# Redesigning an antibody Fv against a DjlA domain protein

The target was a co-chaperone DjlA N-terminal domain-containing protein from Spirosomataceae.

Target sequence: MLAFYQQLGKVFYGIAHVDGTVRFDEVEKLDTIVKNHWLPLEDTFDEFDTDSAYQIEIVFSWLNENDWDQSSILSDFKDYIKEHPKLFSKANRQLIYDTAEQIAESFHGMNKKEKSYLIELGHLLDD

Starting Fv, numbered sequentially along each chain: VH: QVQLQESGPGLVKPSETLSLTCTVSGYSDKVLVYYNWIRQPFGKGLEWMGYINVVGNTNFNPSLKNRVTISRDTSKNQFSLKLSSVTAADTAVYYCARIERPDIKVYWGQGTTVTVSS VL: DIQMTQSPSSLSASVGDRVTITCRASQDISNNLNWYQQKPGKAPKLLIYYADDLQSGVPSRFSGSGSGTDYTFTISSLQPEDIATYFCQQRKDGTMTFGGGTKLEIK

In silico complex, binder last:
Amino acid sequence: MLAFYQQLGKVFYGIAHVDGTVRFDEVEKLDTIVKNHWLPLEDTFDEFDTDSAYQIEIVFSWLNENDWDQSSILSDFKDYIKEHPKLFSKANRQLIYDTAEQIAESFHGMNKKEKSYLIELGHLLDD
Amino acid sequence: QVQLQESGPGLVKPSETLSLTCTVSGYSDKVLVYYNWIRQPFGKGLEWMGYINVVGNTNFNPSLKNRVTISRDTSKNQFSLKLSSVTAADTAVYYCARIERPDIKVYWGQGTTVTVSS
Amino acid sequence: DIQMTQSPSSLSASVGDRVTITCRASQDISNNLNWYQQKPGKAPKLLIYYADDLQSGVPSRFSGSGSGTDYTFTISSLQPEDIATYFCQQRKDGTMTFGGGTKLEIK
């Protein structure tokens, strides 16, 4: 489960960084979505009784602080889905897509790079 | 290819519940799919009533939320609309629609006319 | 509730004319705007999605533009078969709202 949430942190960083800059509105939107939608769905905690879904934000923040190149994120995610199909329930696939879409919509609307990323992500999740 | 067909009574009495079913065929097993009910009063515009997604989560038009229920029967490839406490203002053509994302594709039923009259 | 104000409500134009229809949303809809064509007695047909993406099989004379709250639908050269009512539709955050429609007629 920790690796699953870490992958989601990468995927959500990818949509936020697709045009080269992560905006405060996108970070704030992710924080809201994790608290409202990801934490309630998961009971898994690390050994310090911390909800593992916070790994989404931890990885996102680390990648953002290091200005990580997002170009391989979706290809790595494709491989992860193939290796762990039981983690990608229909409900999880829907929530992953909805989260990425809300991040894309959070700063002055969705541009063409964000549309292309979401189209690719959606195909991976329907695969 | 994807096909949708509405069924249900064409006449409903005031204060009763309108009940329609949409049968869906010819689809692939996609996750990012929304099953919608949309209505159109005669000579007027379109009104979205709500959707149900693949996992059963619903969302409704706030102006109708207290009266509308949408459900799925996956074993019959059907989704259904119930609209409670109908009045003459609910007389309309009712469409079901399947919307696929992110590559937007919209499949409509033919529409069914429902008249609310005593 | 996101409200869509569509104008004009009706429009007459000649074959070959450039036709423009506008929609204004009550709040930013982040390009989550579709355009539909509806002919009498038929279900609507999607023409444009995400504000400016043309659906497969739709003629190139149809186009969309805009951002934020203001969106425009254009027919570059009106054809006789384009007689219909046109609707915009927003889909931000899982809700859907249609504009009031524009009835397009040939002069």
């Amino acid at each position: 489960m920790l690796a699953f949430y870490q992958q989601l942190g990468k995927v959500f960083y990818g949509i936020a960084h697709v045009d080269g800059t992560v905006r405060f509105d996108e970070v704030e939107k992710l924080d809201t979505i994790v608290k409202n939608h990801w934490l309630p769905l998961e009971d898994t905690f690390d050994e310090f009784d911390t909800d593992s879904a916070y790994q989404i934000e931890i990885v996102f923040s680390w990648l953002n602080e290091n200005d990580w190149d997002q170009s391989s994120i979706l290809s790595d995610f494709k491989d992860y889905i193939k290796e762990h199909p039981k983690l990608f329930s229909k409900a999880n696939r829907q929530l992953i897509y909805d989260t990425a879409e809300q991040i894309a919509e959070s700063f002055h609307g969705m541009n063409k790079k964000e549309k292309s990323y979401l189209i690719e992500l959606g195909h991976l999740l329907d695969d | 290819q994807v096909q949708l067909q509405e069924s249900g009574p064409g006449l409903v009495k005031p204060s009763e519940t309108l009940s329609l079913t949409c049968t869906v065929s010819g689809y692939s097993d996609k996750v990012l799919v929304y099953y919608n009910w949309i209505r159109q009063p005669f000579g007027k515009g379109l009104e979205w009533m709500g959707y149900i997604n693949v996992v059963g989560n619903t969302n409704f038009n706030p102006s109708l939320k207290n009266r509308v229920t949408i459900s799925r029967d996956t074993s019959k490839n059907q989704f259904s609309l119930k609209l409670s406490s109908v009045t003459a203002a609910d007389t309309a053509v009712y469409y079901c629609a399947r919307i696929e994302r992110p590559d937007i594709k919209v499949y409509w039923g033919q529409g069914t006319t429902v008249t609310v009259s005593s | 509730d996101i409200q869509m104000t569509q104008s004009p409500s009706s429009l007459s134009a000649s074959v070959g004319d450039r036709v423009t229809i506008t929609c204004r949303a009550s709040q930013d809809i982040s390009n989550n705007l579709n355009w539909y064509q509806q002919k009498p007695g038929k279900a609507p047909k999607l023409l444009i999605y995400y504000a400016d993406d043309l659906q497969s099989g739709v003629p190139s004379r149809f186009s969309g533009s805009g951002s934020g709250t203001d969106y425009t639908f254009t027919i570059s050269s009106l054809q006789p078969e384009d007689i219909a009512t046109y609707f915009c539709q927003q889909r931000k955050d899982g809700t859907m709202t249609f504009g009031g429609g524009t009835k397009l007629e040939i002069k």

Every structure and binding outcome here was computed rather than measured.

## Trial 1: heavy V31M and light D53Y

Heavy V31 in CDR-H1 rested against target K90 and R93, while light D53 in CDR-L2 formed a salt bridge with target K115. The predicted consequence of these swaps was weakened binding.

Methionine kept the valine's contacts and tyrosine lay against target K115 without pairing charges, but nearby backbone hydrogen bonds to target D126 and K115 disappeared. Either larger side chain may have shifted its neighbours.

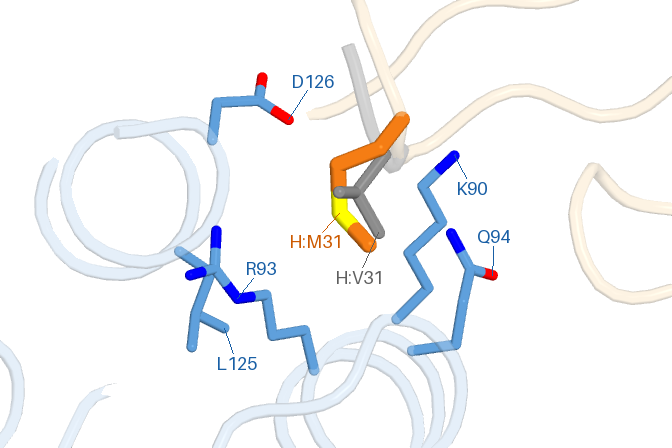
Heavy V31M near target K90, R93 and D126, with the old side chain gray, the new orange and target residues blue. The close-ups each come from a single predicted structure, whose polar contacts are dashed; the text follows the consensus of the predictions, so the two can differ.

## Trial 2: light D28S and S30G

In CDR-L1, light D28 grazed target H108, and light S30 touched target G109 and hydrogen-bonded to the target E105 backbone. With serine and glycine swapped in, the Fv ended up a stronger predicted binder and became the running best.

Neither new residue made much contact, but light D93 gained a salt bridge to target K29 and a backbone hydrogen bond to target E105. Trimming the loop may have let the light chain settle better.

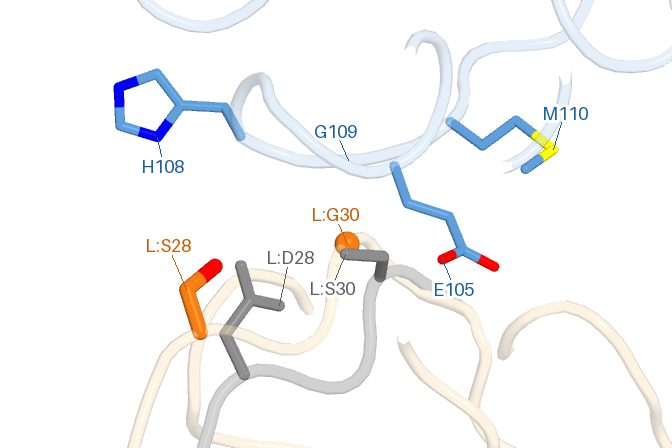
Light D28S and S30G beside target E105, H108, G109 and M110.

## Trial 3: heavy R101W and P102L

In CDR-H3, heavy R101 paired with target E101, and heavy P102 nestled against target Y97, I119 and G122. The computed binding call for these swaps was a loss.

Tryptophan took over the proline's patch, and leucine moved toward target M110 and L118. The rearrangement broke the bridge to target E101 and a hydrogen bond to target H123, which probably outweighed the new packing.

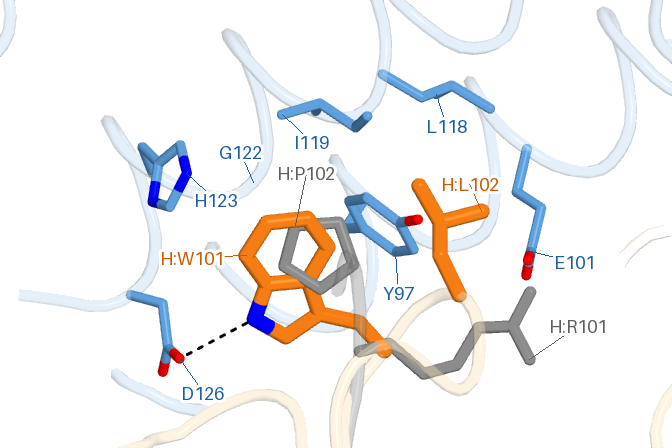
Heavy R101W and P102L among target Y97, E101, I119 and H123.

## Trial 4: light N32T and D93L

Light N32 hydrogen-bonded to target E105; light D93 in CDR-L3 bridged to target K29 while sitting near that same glutamate. Under these swaps, predicted binding was essentially unaffected, and neither was kept.

Threonine touched target M110, and leucine retained the backbone bond to target E105. Losing an attraction and a repulsion together may have balanced out.

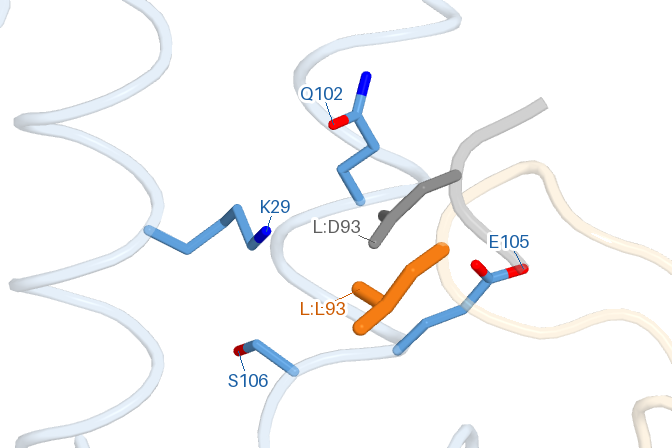
Light D93L near target K29 and E105.

## Trial 5: heavy P102R

Heavy P102 occupied the largely nonpolar patch of target Y97, I119 and G122. The consequence of arginine there was weakened binding in the model.

It reached for target E101 and E105, while heavy R101 switched to target D126 and heavy D103 let go of target H123. The new salt bridges apparently did not repay the disruption of the loop.

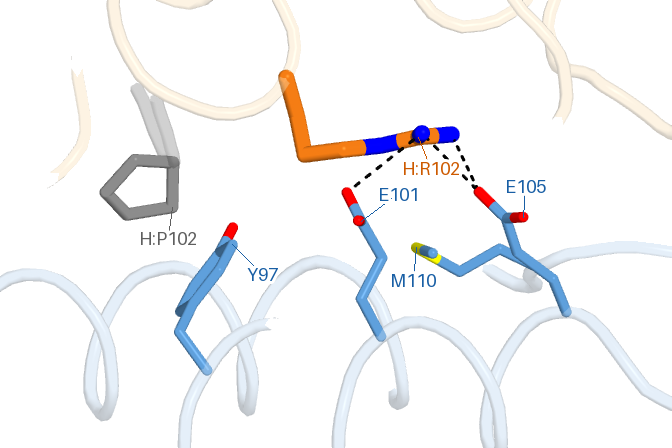
Heavy P102R near target Y97, E101 and E105, with the old binder laid onto the new pose.

## Trial 6: heavy Y34L

In the running best, heavy Y34 of CDR-H1 hydrogen-bonded to target Q94 and D98. Swapping in leucine produced a stronger predicted binder, which was carried forward.

Leucine had no lasting contact with the target, but heavy R101 gained a salt bridge to target D98. Removing the tyrosine probably freed that carboxylate for a charged partner.

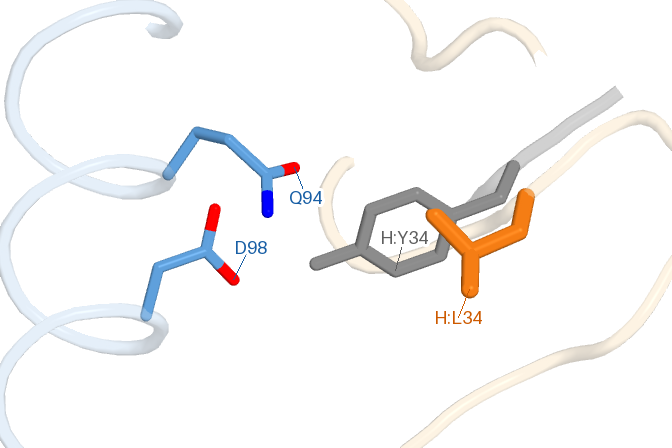
Heavy Y34L beside target Q94 and D98.

## Trial 7: heavy D103E and light N32D

Heavy D103 hydrogen-bonded to target H123, while light N32 now only brushed target E105. The computed call for this pair was a gain, and both joined the running best.

Glutamate, one methylene longer, kept the bond and also reached target I119. Light D32 sat close to the like charges of target E101 and E105, yet light Y50 gained a hydrogen bond to that E101. The added contacts may have outweighed the repulsion, though neither swap was tested alone.

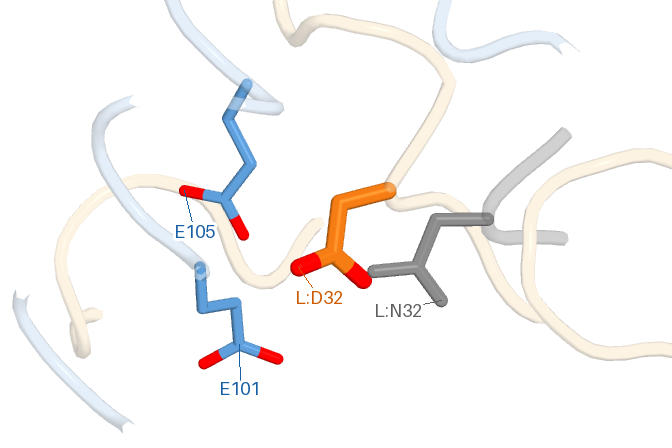
Light N32D beside target E101 and E105.

## Trial 8: heavy L32F

Heavy L32 in CDR-H1 lay against target Q94, Y97, G122 and D126. Under the phenylalanine swap, modelled binding was worse.

The ring additionally reached target R93 and L125, but the backbone bond to target D126 went, as did other heavy-chain contacts with target K90 and Q94. These trades did not clearly explain the result.

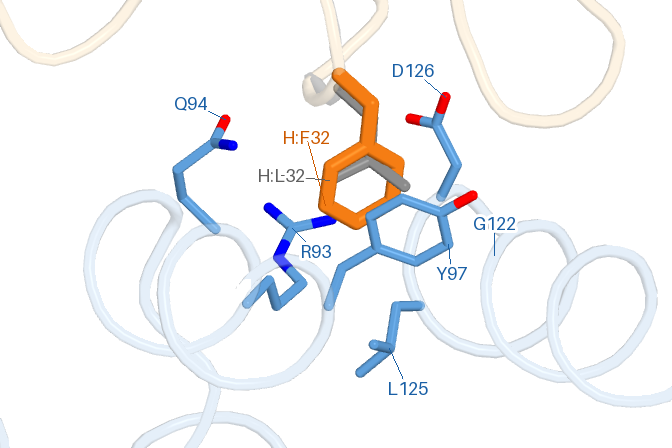
Heavy L32F among target R93, Y97, L125 and D126.

## Trial 9: light G30N

Light G30 only skimmed target E105 and the following loop. The predicted consequence of asparagine was weakened binding.

It hydrogen-bonded to the target backbone at E105 and M110, but light N31 lost target G109 and light D93 lost target K29. That bridge had also been absent with serine here, suggesting that a side chain altered how the light chain sat.

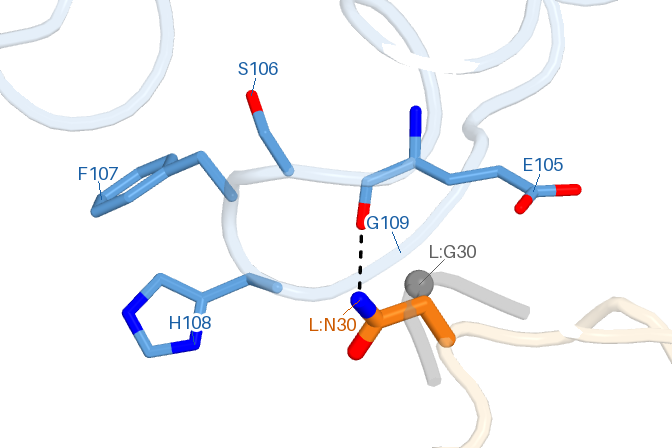
Light G30N beside target E105 through G109.

## Trial 10: heavy E103D and light R91E

Heavy E103 touched target I119 and H123, and light R91 in CDR-L3 paired with target E101. With both swaps in, the Fv ended up a weaker predicted binder.

Aspartate no longer reached target I119, and target E101 lost both light R91 and light Y50 as partners. Reversing a charge beside an acidic patch was a plausible cause, although the shorter heavy-chain residue could have contributed.

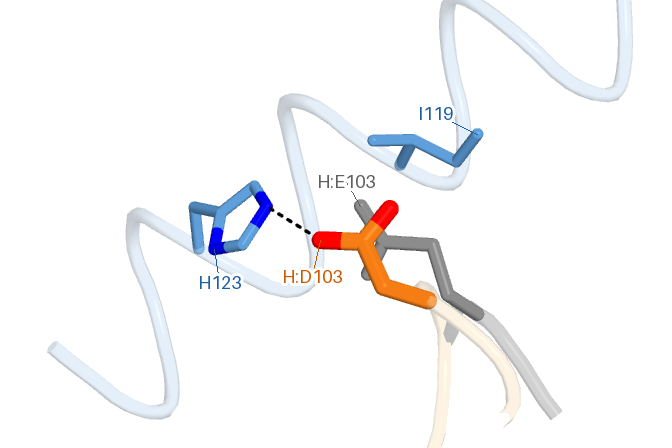
Heavy E103D beside target I119 and H123.

## Trial 11: light R91E and D93Y

Light R91 and D93 formed salt bridges with target E101 and K29, respectively. The modelled binding call for replacing both was a loss.

Both bridges vanished. Tyrosine leaned on target Q102 and E105, and CDR-L1 gained bonds to target H108, but these apparently could not substitute for complementary charges.

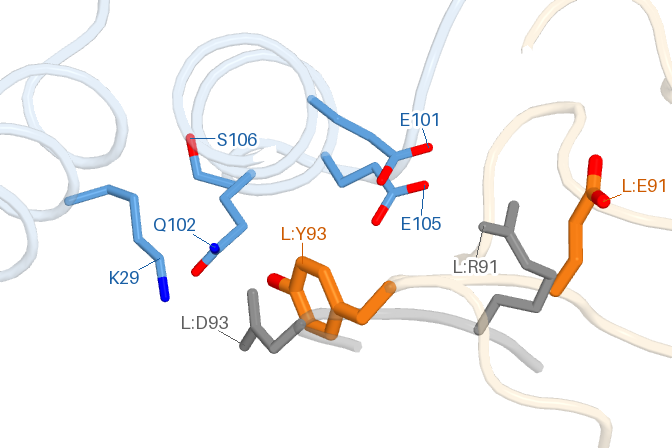
Light R91E and D93Y near target K29, E101, Q102 and E105.

## Trial 12: heavy K105R and light D93N

Heavy K105 in CDR-H3 had no regular target partner, whereas light D93 paired with target K29. Under these swaps, expected binding was about the same, and the running best stood.

Arginine also stayed clear of the target. Asparagine hydrogen-bonded to target K29 without repelling target E105, so a neutral polar group seemed sufficient.

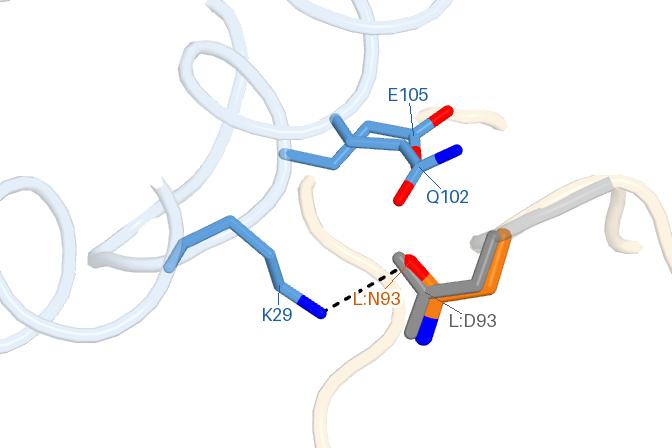
Light D93N near target K29, Q102 and E105.

## Trial 13: heavy P102L

Heavy P102 still sat against target Y97, I119 and G122. The computed consequence of leucine, this time alone, was weakened binding.

Leucine exchanged target I119 for H123, and heavy E103 lost its hold on both. Proline's compact, rigid ring probably helped position its neighbour.

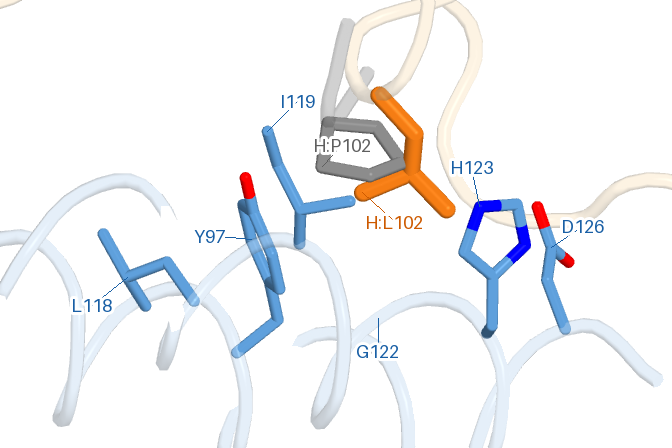
Heavy P102L among target Y97, I119, G122 and H123.

## Trial 14: light S28I and G30R

Light S28 and G30 made only glancing contacts around the target's F107 to M110 loop. Swapping in isoleucine and arginine left a far weaker predicted binder.

Isoleucine met target H108 and arginine spread across the loop, while light N31, D32 and Y50 each lost a contact. This fitted the idea that bulk at light 30 unseated the chain, though isoleucine may have shared the blame.

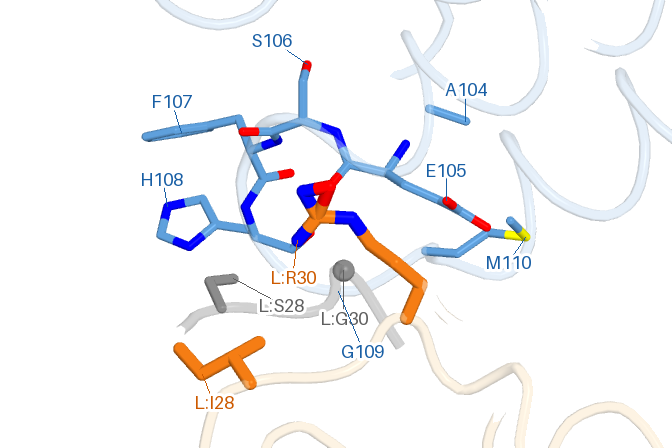
Light S28I and G30R along target A104 through M110.

## Trial 15: heavy L32Y and light S28G

Heavy L32 contacted target Q94, Y97, G122 and D126, while light S28 grazed target F107 and H108. The predicted call was no appreciable change, and neither swap was kept.

Tyrosine retained only target Y97, glycine had no stable contact, and nearby heavy-chain packing was reshuffled. The contacts did not explain why this pair was tolerated when phenylalanine was not.

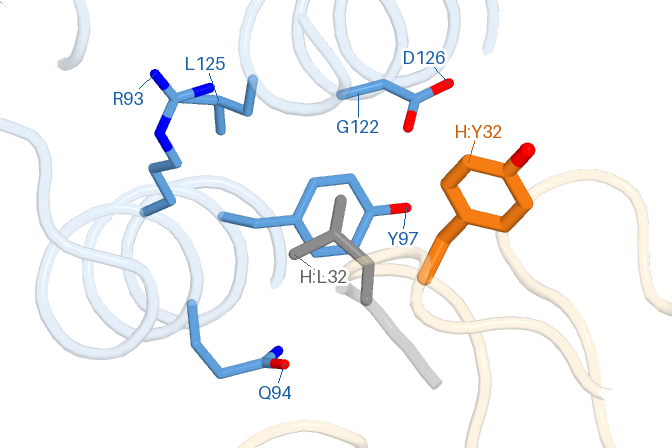
Heavy L32Y near target Q94, Y97, G122 and D126.

## Trial 16: light D32N and D53P

Light D32 faced target E101 and E105, and light D53 bridged to target K115. Under these swaps, modelled binding was essentially unaffected, leaving the running best in place.

Asparagine hydrogen-bonded to both glutamates, while proline scarcely reached the lysine. Relief of repulsion may have offset the lost bridge.

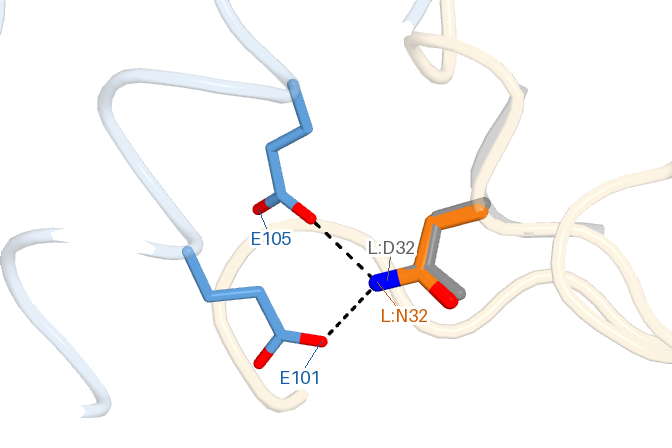
Light D32N beside target E101 and E105.

## Trial 17: heavy V31Y and R101N

Heavy V31 lay against target K90, R93 and Q94; heavy R101 engaged target Q94, Y97, D98 and E101. The predicted consequence of these swaps was greatly weakened binding.

Tyrosine lost target R93 and Q94, and asparagine kept only target Y97. Losing the arginine's salt bridges was probably costly, but its share could not be separated from the tyrosine's.

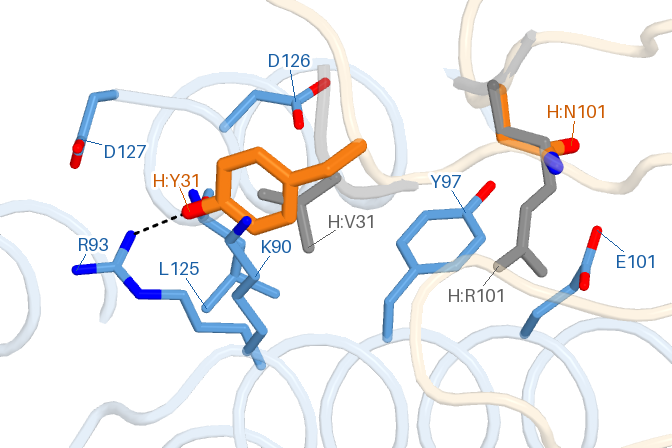
Heavy V31Y and R101N near target K90, Y97, E101 and D126.

## The final design

The overall best came from trial 7 and carried heavy Y34L and D103E with light D28S, S30G and N32D. It was predicted to bind far better than the start, with a confidently modelled interface.

Final sequence: VH: QVQLQESGPGLVKPSETLSLTCTVSGYSDKVLVLYNWIRQPFGKGLEWMGYINVVGNTNFNPSLKNRVTISRDTSKNQFSLKLSSVTAADTAVYYCARIERPEIKVYWGQGTTVTVSS VL: DIQMTQSPSSLSASVGDRVTITCRASQSIGNDLNWYQQKPGKAPKLLIYYADDLQSGVPSRFSGSGSGTDYTFTISSLQPEDIATYFCQQRKDGTMTFGGGTKLEIK

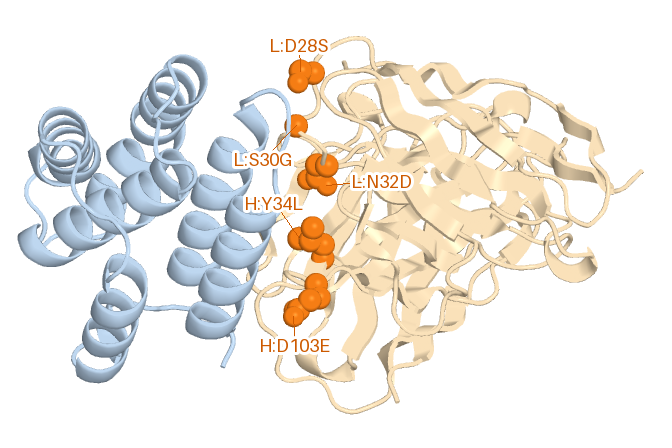
The final complex, with the target pale blue, the binder pale orange and side chains that differ from the start as orange spheres.

## What this target wants

The predictions favored positive charge facing the target's acidic helix: heavy R101 against target D98 and E101, and light R91 against that E101. Leucine did better than tyrosine at heavy 34, apparently by giving the heavy-chain arginine access.

They also favored modest nonpolar side chains, with heavy V31 and L32 along target K90 to Y97 and heavy P102 on target Y97, I119 and G122. Beside these, glutamate at heavy 103 spanned target I119 and H123. Glycine suited light 30, next to the target loop. Light Y50, D52 and D53 held target K115, although light 53, like light 32 and 93, tolerated some paired swaps.

The models argued against side chains at light 30, leucine or arginine at heavy 102, phenylalanine at heavy 32, and combinations that removed either interface arginine. Extra contacts at a swapped residue often accompanied weaker predicted binding when its neighbours lost theirs.